Interviewer: What is the target, and where does the binder sit?

Designer: It is the SSB domain of the single-stranded DNA-binding protein from Helicobacter pylori. The binder, a nanobody, is modelled against a helix, the loop after it and the domain's last strand.

Interviewer: Here is the target sequence: MFNKVIMVGRLTRNVELKYLPSGSAAATIGLATSRRFKKQDGTLGEEVCFIDARLFGRTAEIANQYLSKGSSVLIEGRLTYESWMDQTGKKNSRHTITADSLQFMD

And the starting nanobody: EVQLVESGGGLVQPGGSLRLSCAASGFISLSGAFIHWVRRAPGKGEELVARLNPKHRTTYYADSVKGRFTISADISKNTAYLQMNSLRVEDTAVYYCARVRFPPGANINADPETHWGQGTLVTVSS

In silico complex, binder last:
Amino acid sequence: MFNKVIMVGRLTRNVELKYLPSGSAAATIGLATSRRFKKQDGTLGEEVCFIDARLFGRTAEIANQYLSKGSSVLIEGRLTYESWMDQTGKKNSRHTITADSLQFMD
Amino acid sequence: EVQLVESGGGLVQPGGSLRLSCAASGFISLSGAFIHWVRRAPGKGEELVARLNPKHRTTYYADSVKGRFTISADISKNTAYLQMNSLRVEDTAVYYCARVRFPPGANINADPETHWGQGTLVTVSS
């Protein structure tokens, strides 16, 4: 099976860092990537994709130290489906990127 | 040739102020890099005091100096500063500046390019 996401995006907010019960760092970053194009009427259009990414270990710690809202990164990872039951018993879900690597693009 | 030069250290009484400077020269530009101030007191390890990302204007301060120290940079002079107010005896240390750069495309886990100054001594004593 093959599942790969490659994206260049900018952080939409500062890094959210926490530590797992194992003691390992985990971080969440919000990413925005956009596509600009010219519409048929000559005006400019833009499509924006927002997605959260999960970082672990040293990558999470370094991201927390050196990335901030507006930072540009290239992320490689996999698309991950997350689901949970909320307080009312309703099922919720979203997709995130689980990062394999991150590169500075600034 | 030394490319980062700290200055502004000296002897000061508790409660006093000092401003440290870190001048970059030659091929080294503070633009596009993170600037660190690190101190080392006698018999103690290194402590990251402050970090600045001049591009995003974001800062970090150690808890021990928050509210008293301010890191800044003047990119036109290629110089970074550490304003130290309300100095305490515990702030006595050799202070080093460092330029830390991740080139575009660098993996986040790779070792960054790091240049260190020679250090400047700050002594806080009555």

How do they meet?

Designer: The structures are predictions, and every change in binding is computed from them, not measured. Numbering runs sequentially along each chain, without an antibody scheme.

The binder's Phe34, His36, Arg51 and Phe102 gather around target Tyr66. In CDR3, Gly105, Ala106 and Ile108 form backbone hydrogen bonds with the target strand carrying Leu102 and Phe104, while the Ile108 side chain lies between that strand and the helix.

Interviewer: What does proline 103 to alanine do in the binder's CDR3?

Designer: Predicted affinity is essentially unchanged, so the starting design remains the template, the best so far on which the next is built. Either residue only grazes target Phe104. Contacts from binder His36 to target Tyr66 and binder Asn109 to target Arg58 disappear without evident cost.

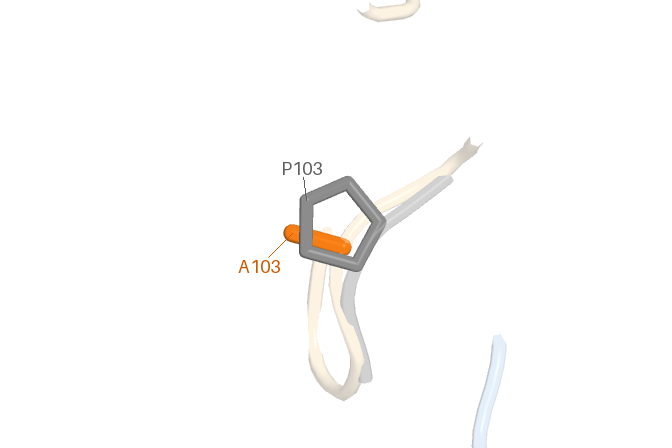
Proline 103 to alanine, old side chain gray and new orange, with no target residue (otherwise blue) near enough to draw. Each close-up shows one of several predicted models, with close polar atoms joined by dashes; a bond that most other predictions lack is treated as absent in the text.

Interviewer: And alanine 110 to aspartate, in the same loop?

Designer: It is expected to help slightly, and it enters the template. Neither side chain keeps a steady contact with the target, so the contacts leave the gain unexplained.

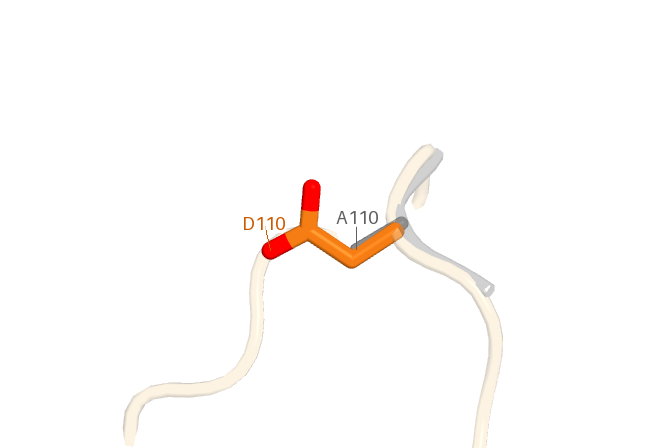
Alanine 110 to aspartate, with no target residue near enough to draw.

Interviewer: What about proline 104 to arginine, asparagine 109 to leucine and aspartate 111 to glutamate together?

Designer: Predicted affinity increases, and all three CDR3 substitutions carry forward. Where the proline only brushes target Phe104 and Asp106, Arg104 rests against target Met105 and hydrogen-bonds to its backbone. Binder Leu109 gives up asparagine's hydrogen bonds with target Arg58 and Thr59 and instead lies against Arg58, whose long carbon stem can suit a nonpolar neighbor. Binder Glu111, like the aspartate, has no lasting contact. Either new interaction could account for the gain, but neither is isolated.

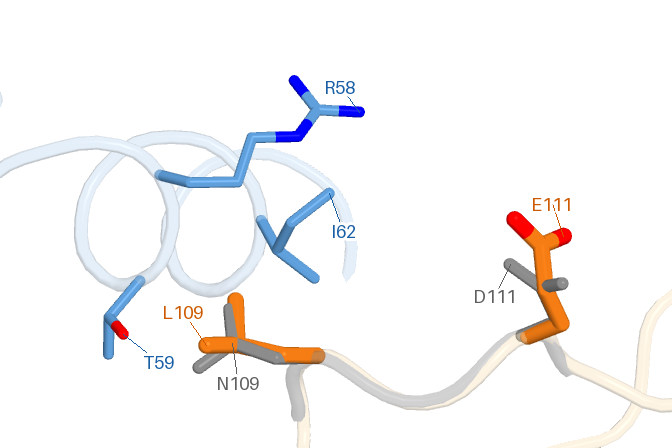
Asparagine 109 to leucine and aspartate 111 to glutamate, with target Arg58, Thr59 and Ile62.

Interviewer: How do serine 29 to threonine, serine 31 to alanine and arginine 101 to valine fare?

Designer: That design slightly underperforms in silico, and the template stays. The first two positions are in CDR1 and the third in CDR3. None engages the target steadily before or after, so any effect is presumably indirect.

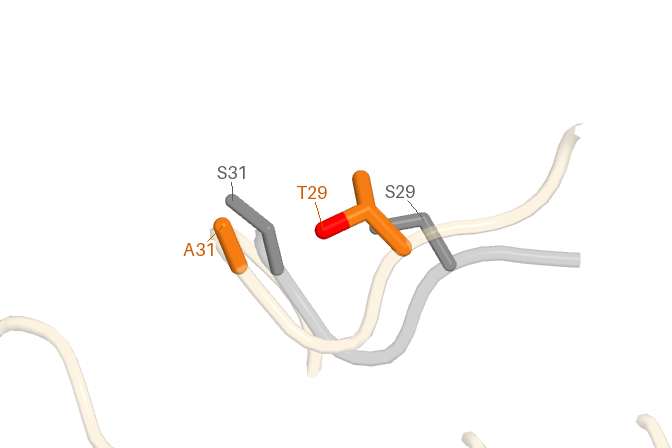
Serine 29 to threonine and serine 31 to alanine, with no target residue near enough to draw.

Interviewer: What happens with asparagine 107 to serine?

Designer: It is predicted to weaken binding and is not kept. This CDR3 asparagine lightly touches target Ser101, Leu102 and Gln103, and serine is similarly peripheral. Elsewhere, binder His36 loses target Tyr66 and binder Arg51 loses target Gln65, although binder His56 gains target Ser68 and Ser71. Asparagine may support a loop shape that seats the binder well.

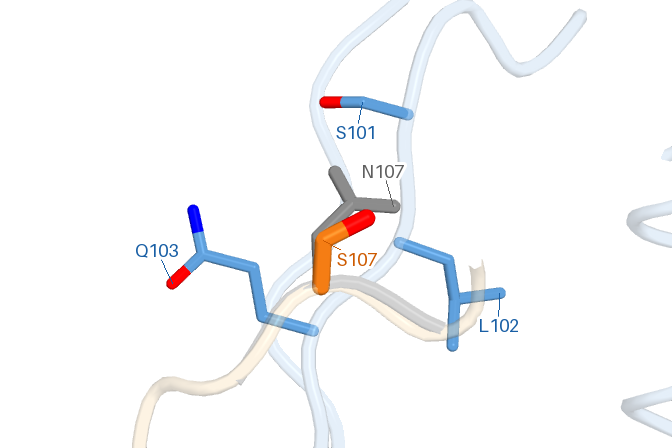
Asparagine 107 to serine, with target Ser101, Leu102 and Gln103.

Interviewer: And threonine 58 to alanine, in CDR2?

Designer: Predicted binding holds level, so the template is unchanged. Both residues just skim target Ser68, suggesting that threonine's hydroxyl contributes little. Added packing of binder Lys55 against target Asp106, and binder His56 against target Ser71, brings no clear benefit.

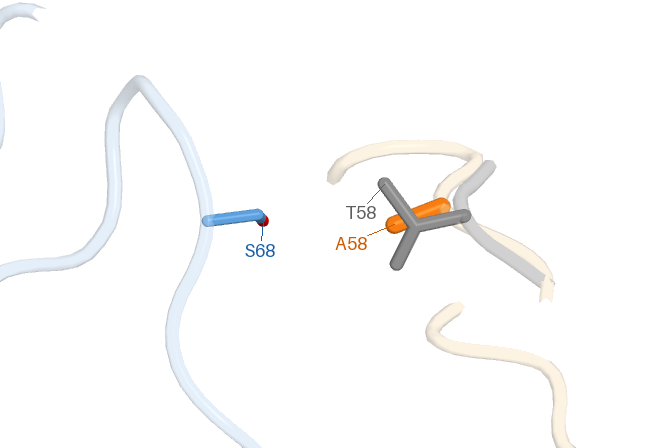
Threonine 58 to alanine, with target Ser68.

Interviewer: Suppose the design takes isoleucine 28 to leucine, proline 54 to valine and lysine 55 to arginine?

Designer: It performs about the same in silico and is set aside. Binder positions 28 and 54 have no steady partner in either form. In CDR2, Lys55 forms a salt bridge with target Asp106 but also sits near the positive target Arg10. Arginine simply rests against Asp106. Losing both an attraction and a repulsion may roughly balance out.

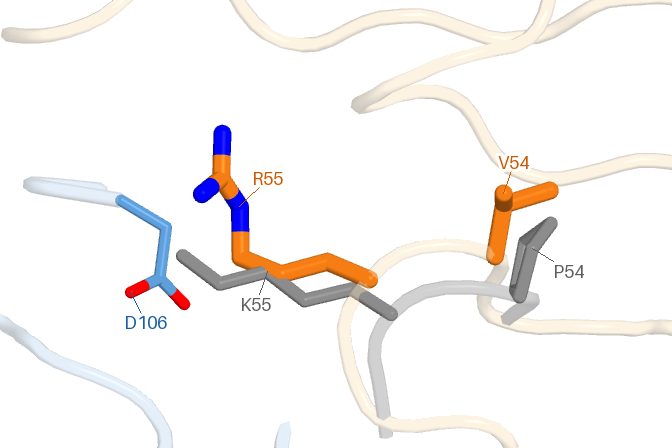
Lysine 55 to arginine and proline 54 to valine, with target Asp106.

Interviewer: What comes of phenylalanine 34 to methionine, in CDR1?

Designer: Predicted affinity hardly moves, and the template keeps phenylalanine. Methionine still lies against target Tyr66, so a flexible nonpolar chain seems able to stand in for the ring. The surroundings rearrange: binder Asn53 replaces Arg51 in hydrogen bonding to the backbone of target Gln65, binder His36 leaves Tyr66, and binder Phe102 reaches target Ile62.

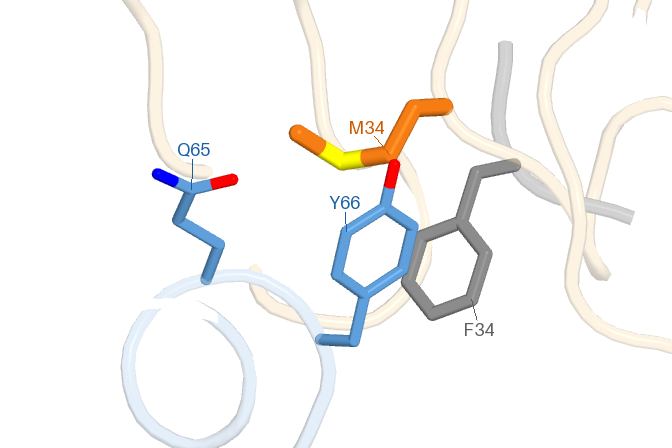
Phenylalanine 34 to methionine, with target Gln65 and Tyr66.

Interviewer: What about lysine 55 to methionine, histidine 56 to threonine and phenylalanine 102 to alanine?

Designer: This is expected to be a far weaker binder, and it is dropped. In the template, Lys55 pairs with target Asp106, His56 hydrogen-bonds to that aspartate and touches target Gly70, and Phe102 spans target Tyr66 and Phe104. The new design cannot be placed reliably, so its contacts are unknown. Removing polar and aromatic anchors together is a plausible cause, though their shares cannot be separated.

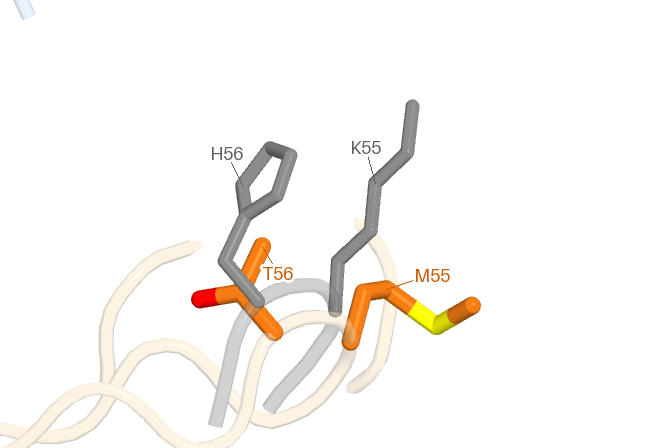
Histidine 56 to threonine and lysine 55 to methionine, with the old binder overlaid on the new pose and no target residue near enough to draw.

Interviewer: And phenylalanine 102 to tyrosine alone?

Designer: Predicted affinity decreases, so phenylalanine stays. Tyrosine still meets target Tyr66 and Phe104, and binder Val100 gains contact with Tyr66, so no lost contact explains it. Perhaps the added hydroxyl is poorly accommodated among these aromatic rings.

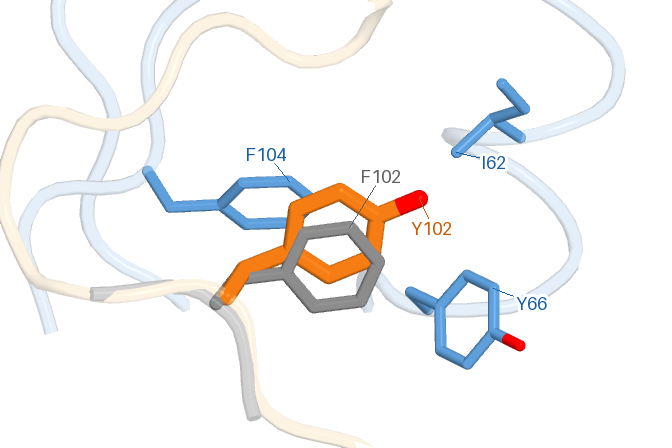
Phenylalanine 102 to tyrosine, with target Ile62, Tyr66 and Phe104.

Interviewer: How does a design combining serine 29 to threonine, proline 54 to valine and threonine 58 to alanine compare?

Designer: It slightly outperforms the template in silico and replaces it. Binder positions 29 and 54 still lack steady contacts, and Ala58 grazes target Ser68 as threonine does. Binder His56 gains packing against target Ser71, but that also appears in designs with no predicted gain, so the cause is unclear.

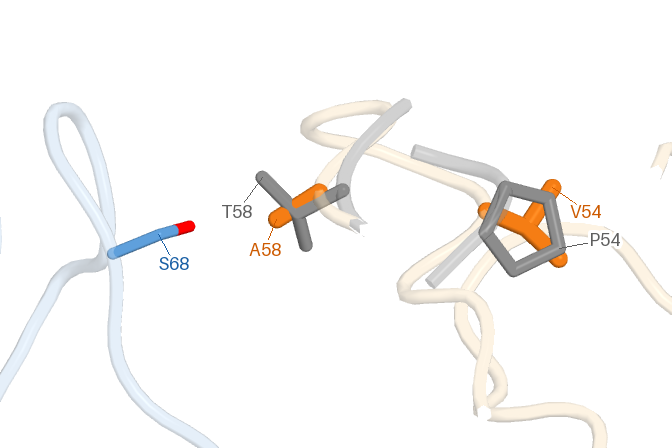
Threonine 58 to alanine and proline 54 to valine, with target Ser68.

Interviewer: From there, what does alanine 58 to tyrosine do?

Designer: The substitution is expected to hurt, and alanine is retained. A light touch on target Ser68 becomes packing against both Ser68 and Asn14. A bulky ring may fit this polar edge poorly, and extra contact need not be favorable contact.

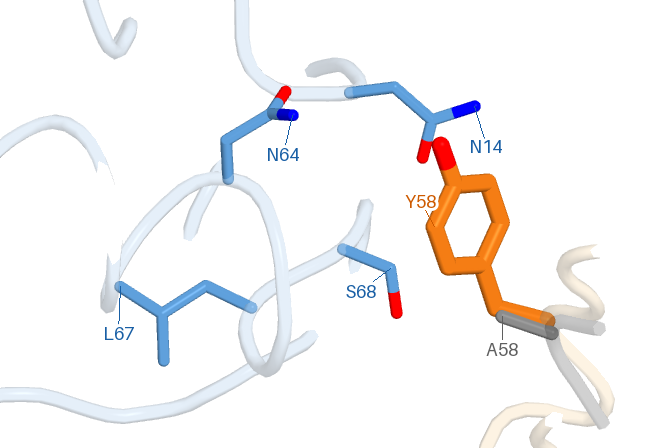
Alanine 58 to tyrosine, with target Asn14, Asn64, Leu67 and Ser68.

Interviewer: And asparagine 107 to threonine?

Designer: The design underperforms in silico and is not adopted. Threonine sits more firmly against target Gln103, but binder Arg104 loses its hydrogen bond to the backbone of target Met105. As with serine, the loss appears away from the substitution, again suggesting that asparagine helps set the loop's geometry.

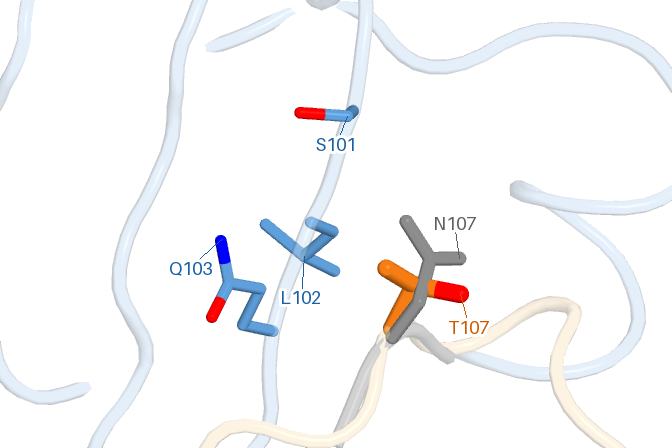
Asparagine 107 to threonine, with target Ser101, Leu102 and Gln103.

Interviewer: What follows from arginine 104 to proline, asparagine 107 to arginine and leucine 109 to glycine?

Designer: Predicted affinity decreases sharply, and the template stands. Binder Pro104 loses arginine's hold on target Met105. Binder Gly109 offers target Arg58 a backbone hydrogen bond in place of leucine's packing, and binder Ile108 shifts from target Ala63 to Leu67 and Gln103. A new hydrogen bond from binder Arg107 to target Ser101 apparently cannot compensate.

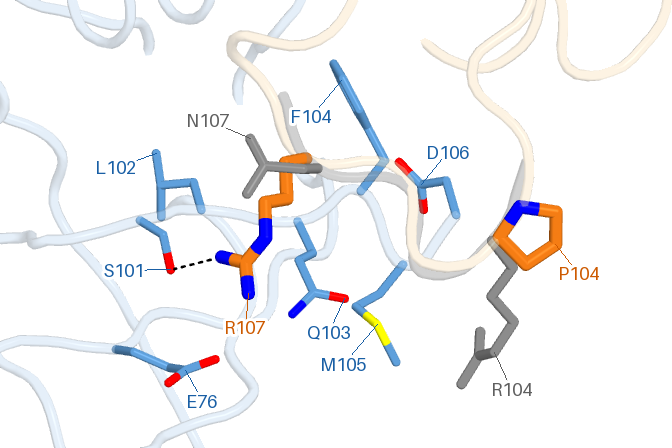
Asparagine 107 to arginine and arginine 104 to proline, with target Glu76 and Ser101 through Asp106.

Interviewer: What about arginine 57 to glycine, arginine 104 to proline and leucine 109 to asparagine?

Designer: Together they are predicted to weaken binding greatly, and none is kept. Binder position 57, in CDR2, has no steady contact either way. Proline again forfeits target Met105, while asparagine trades packing against target Arg58 for a hydrogen bond to target Thr59. This supports the value of binder Arg104 and Leu109 as a pair, though the glycine could also matter by loosening its loop.

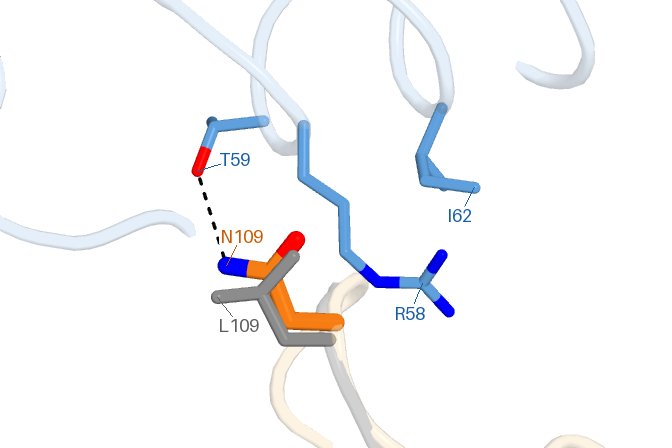
Leucine 109 to asparagine, with target Arg58, Thr59 and Ile62.

Interviewer: Which design is best overall?

Designer: The template carrying Thr29, Val54, Ala58, Arg104, Leu109, Asp110 and Glu111. It is expected to be a far stronger binder than the start, with moderate confidence in its modelled interface.

Its sequence is: EVQLVESGGGLVQPGGSLRLSCAASGFITLSGAFIHWVRRAPGKGEELVARLNVKHRATYYADSVKGRFTISADISKNTAYLQMNSLRVEDTAVYYCARVRFPRGANILDEPETHWGQGTLVTVSS

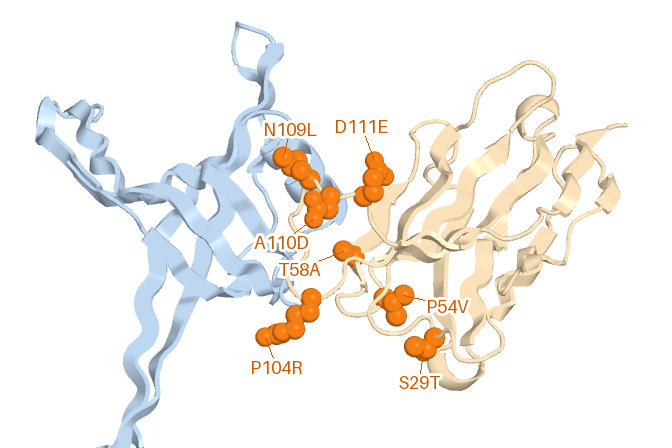
The final complex, target pale blue and binder pale orange, with side chains that differ from the start as orange spheres.

Interviewer: So what does this target want from a binder?

Designer: The predictions favor a CDR3 that pairs its backbone with the target's last strand and tucks nonpolar Ile108 against the helix, although that residue is never varied. Around target Tyr66, they favor phenylalanine at binder position 102 and accept phenylalanine or methionine at 34. They favor binder Arg104 reaching target Met105 together with Leu109 against target Arg58. Binder Lys55 and His56 supply polar partners for target Asp106, with arginine apparently tolerated at 55.

On the binder, they disfavor replacing Asn107, adding a hydroxyl to Phe102, placing tyrosine at 58, giving up Arg104 and Leu109 together, or stripping the anchors at 55, 56 and 102 at once.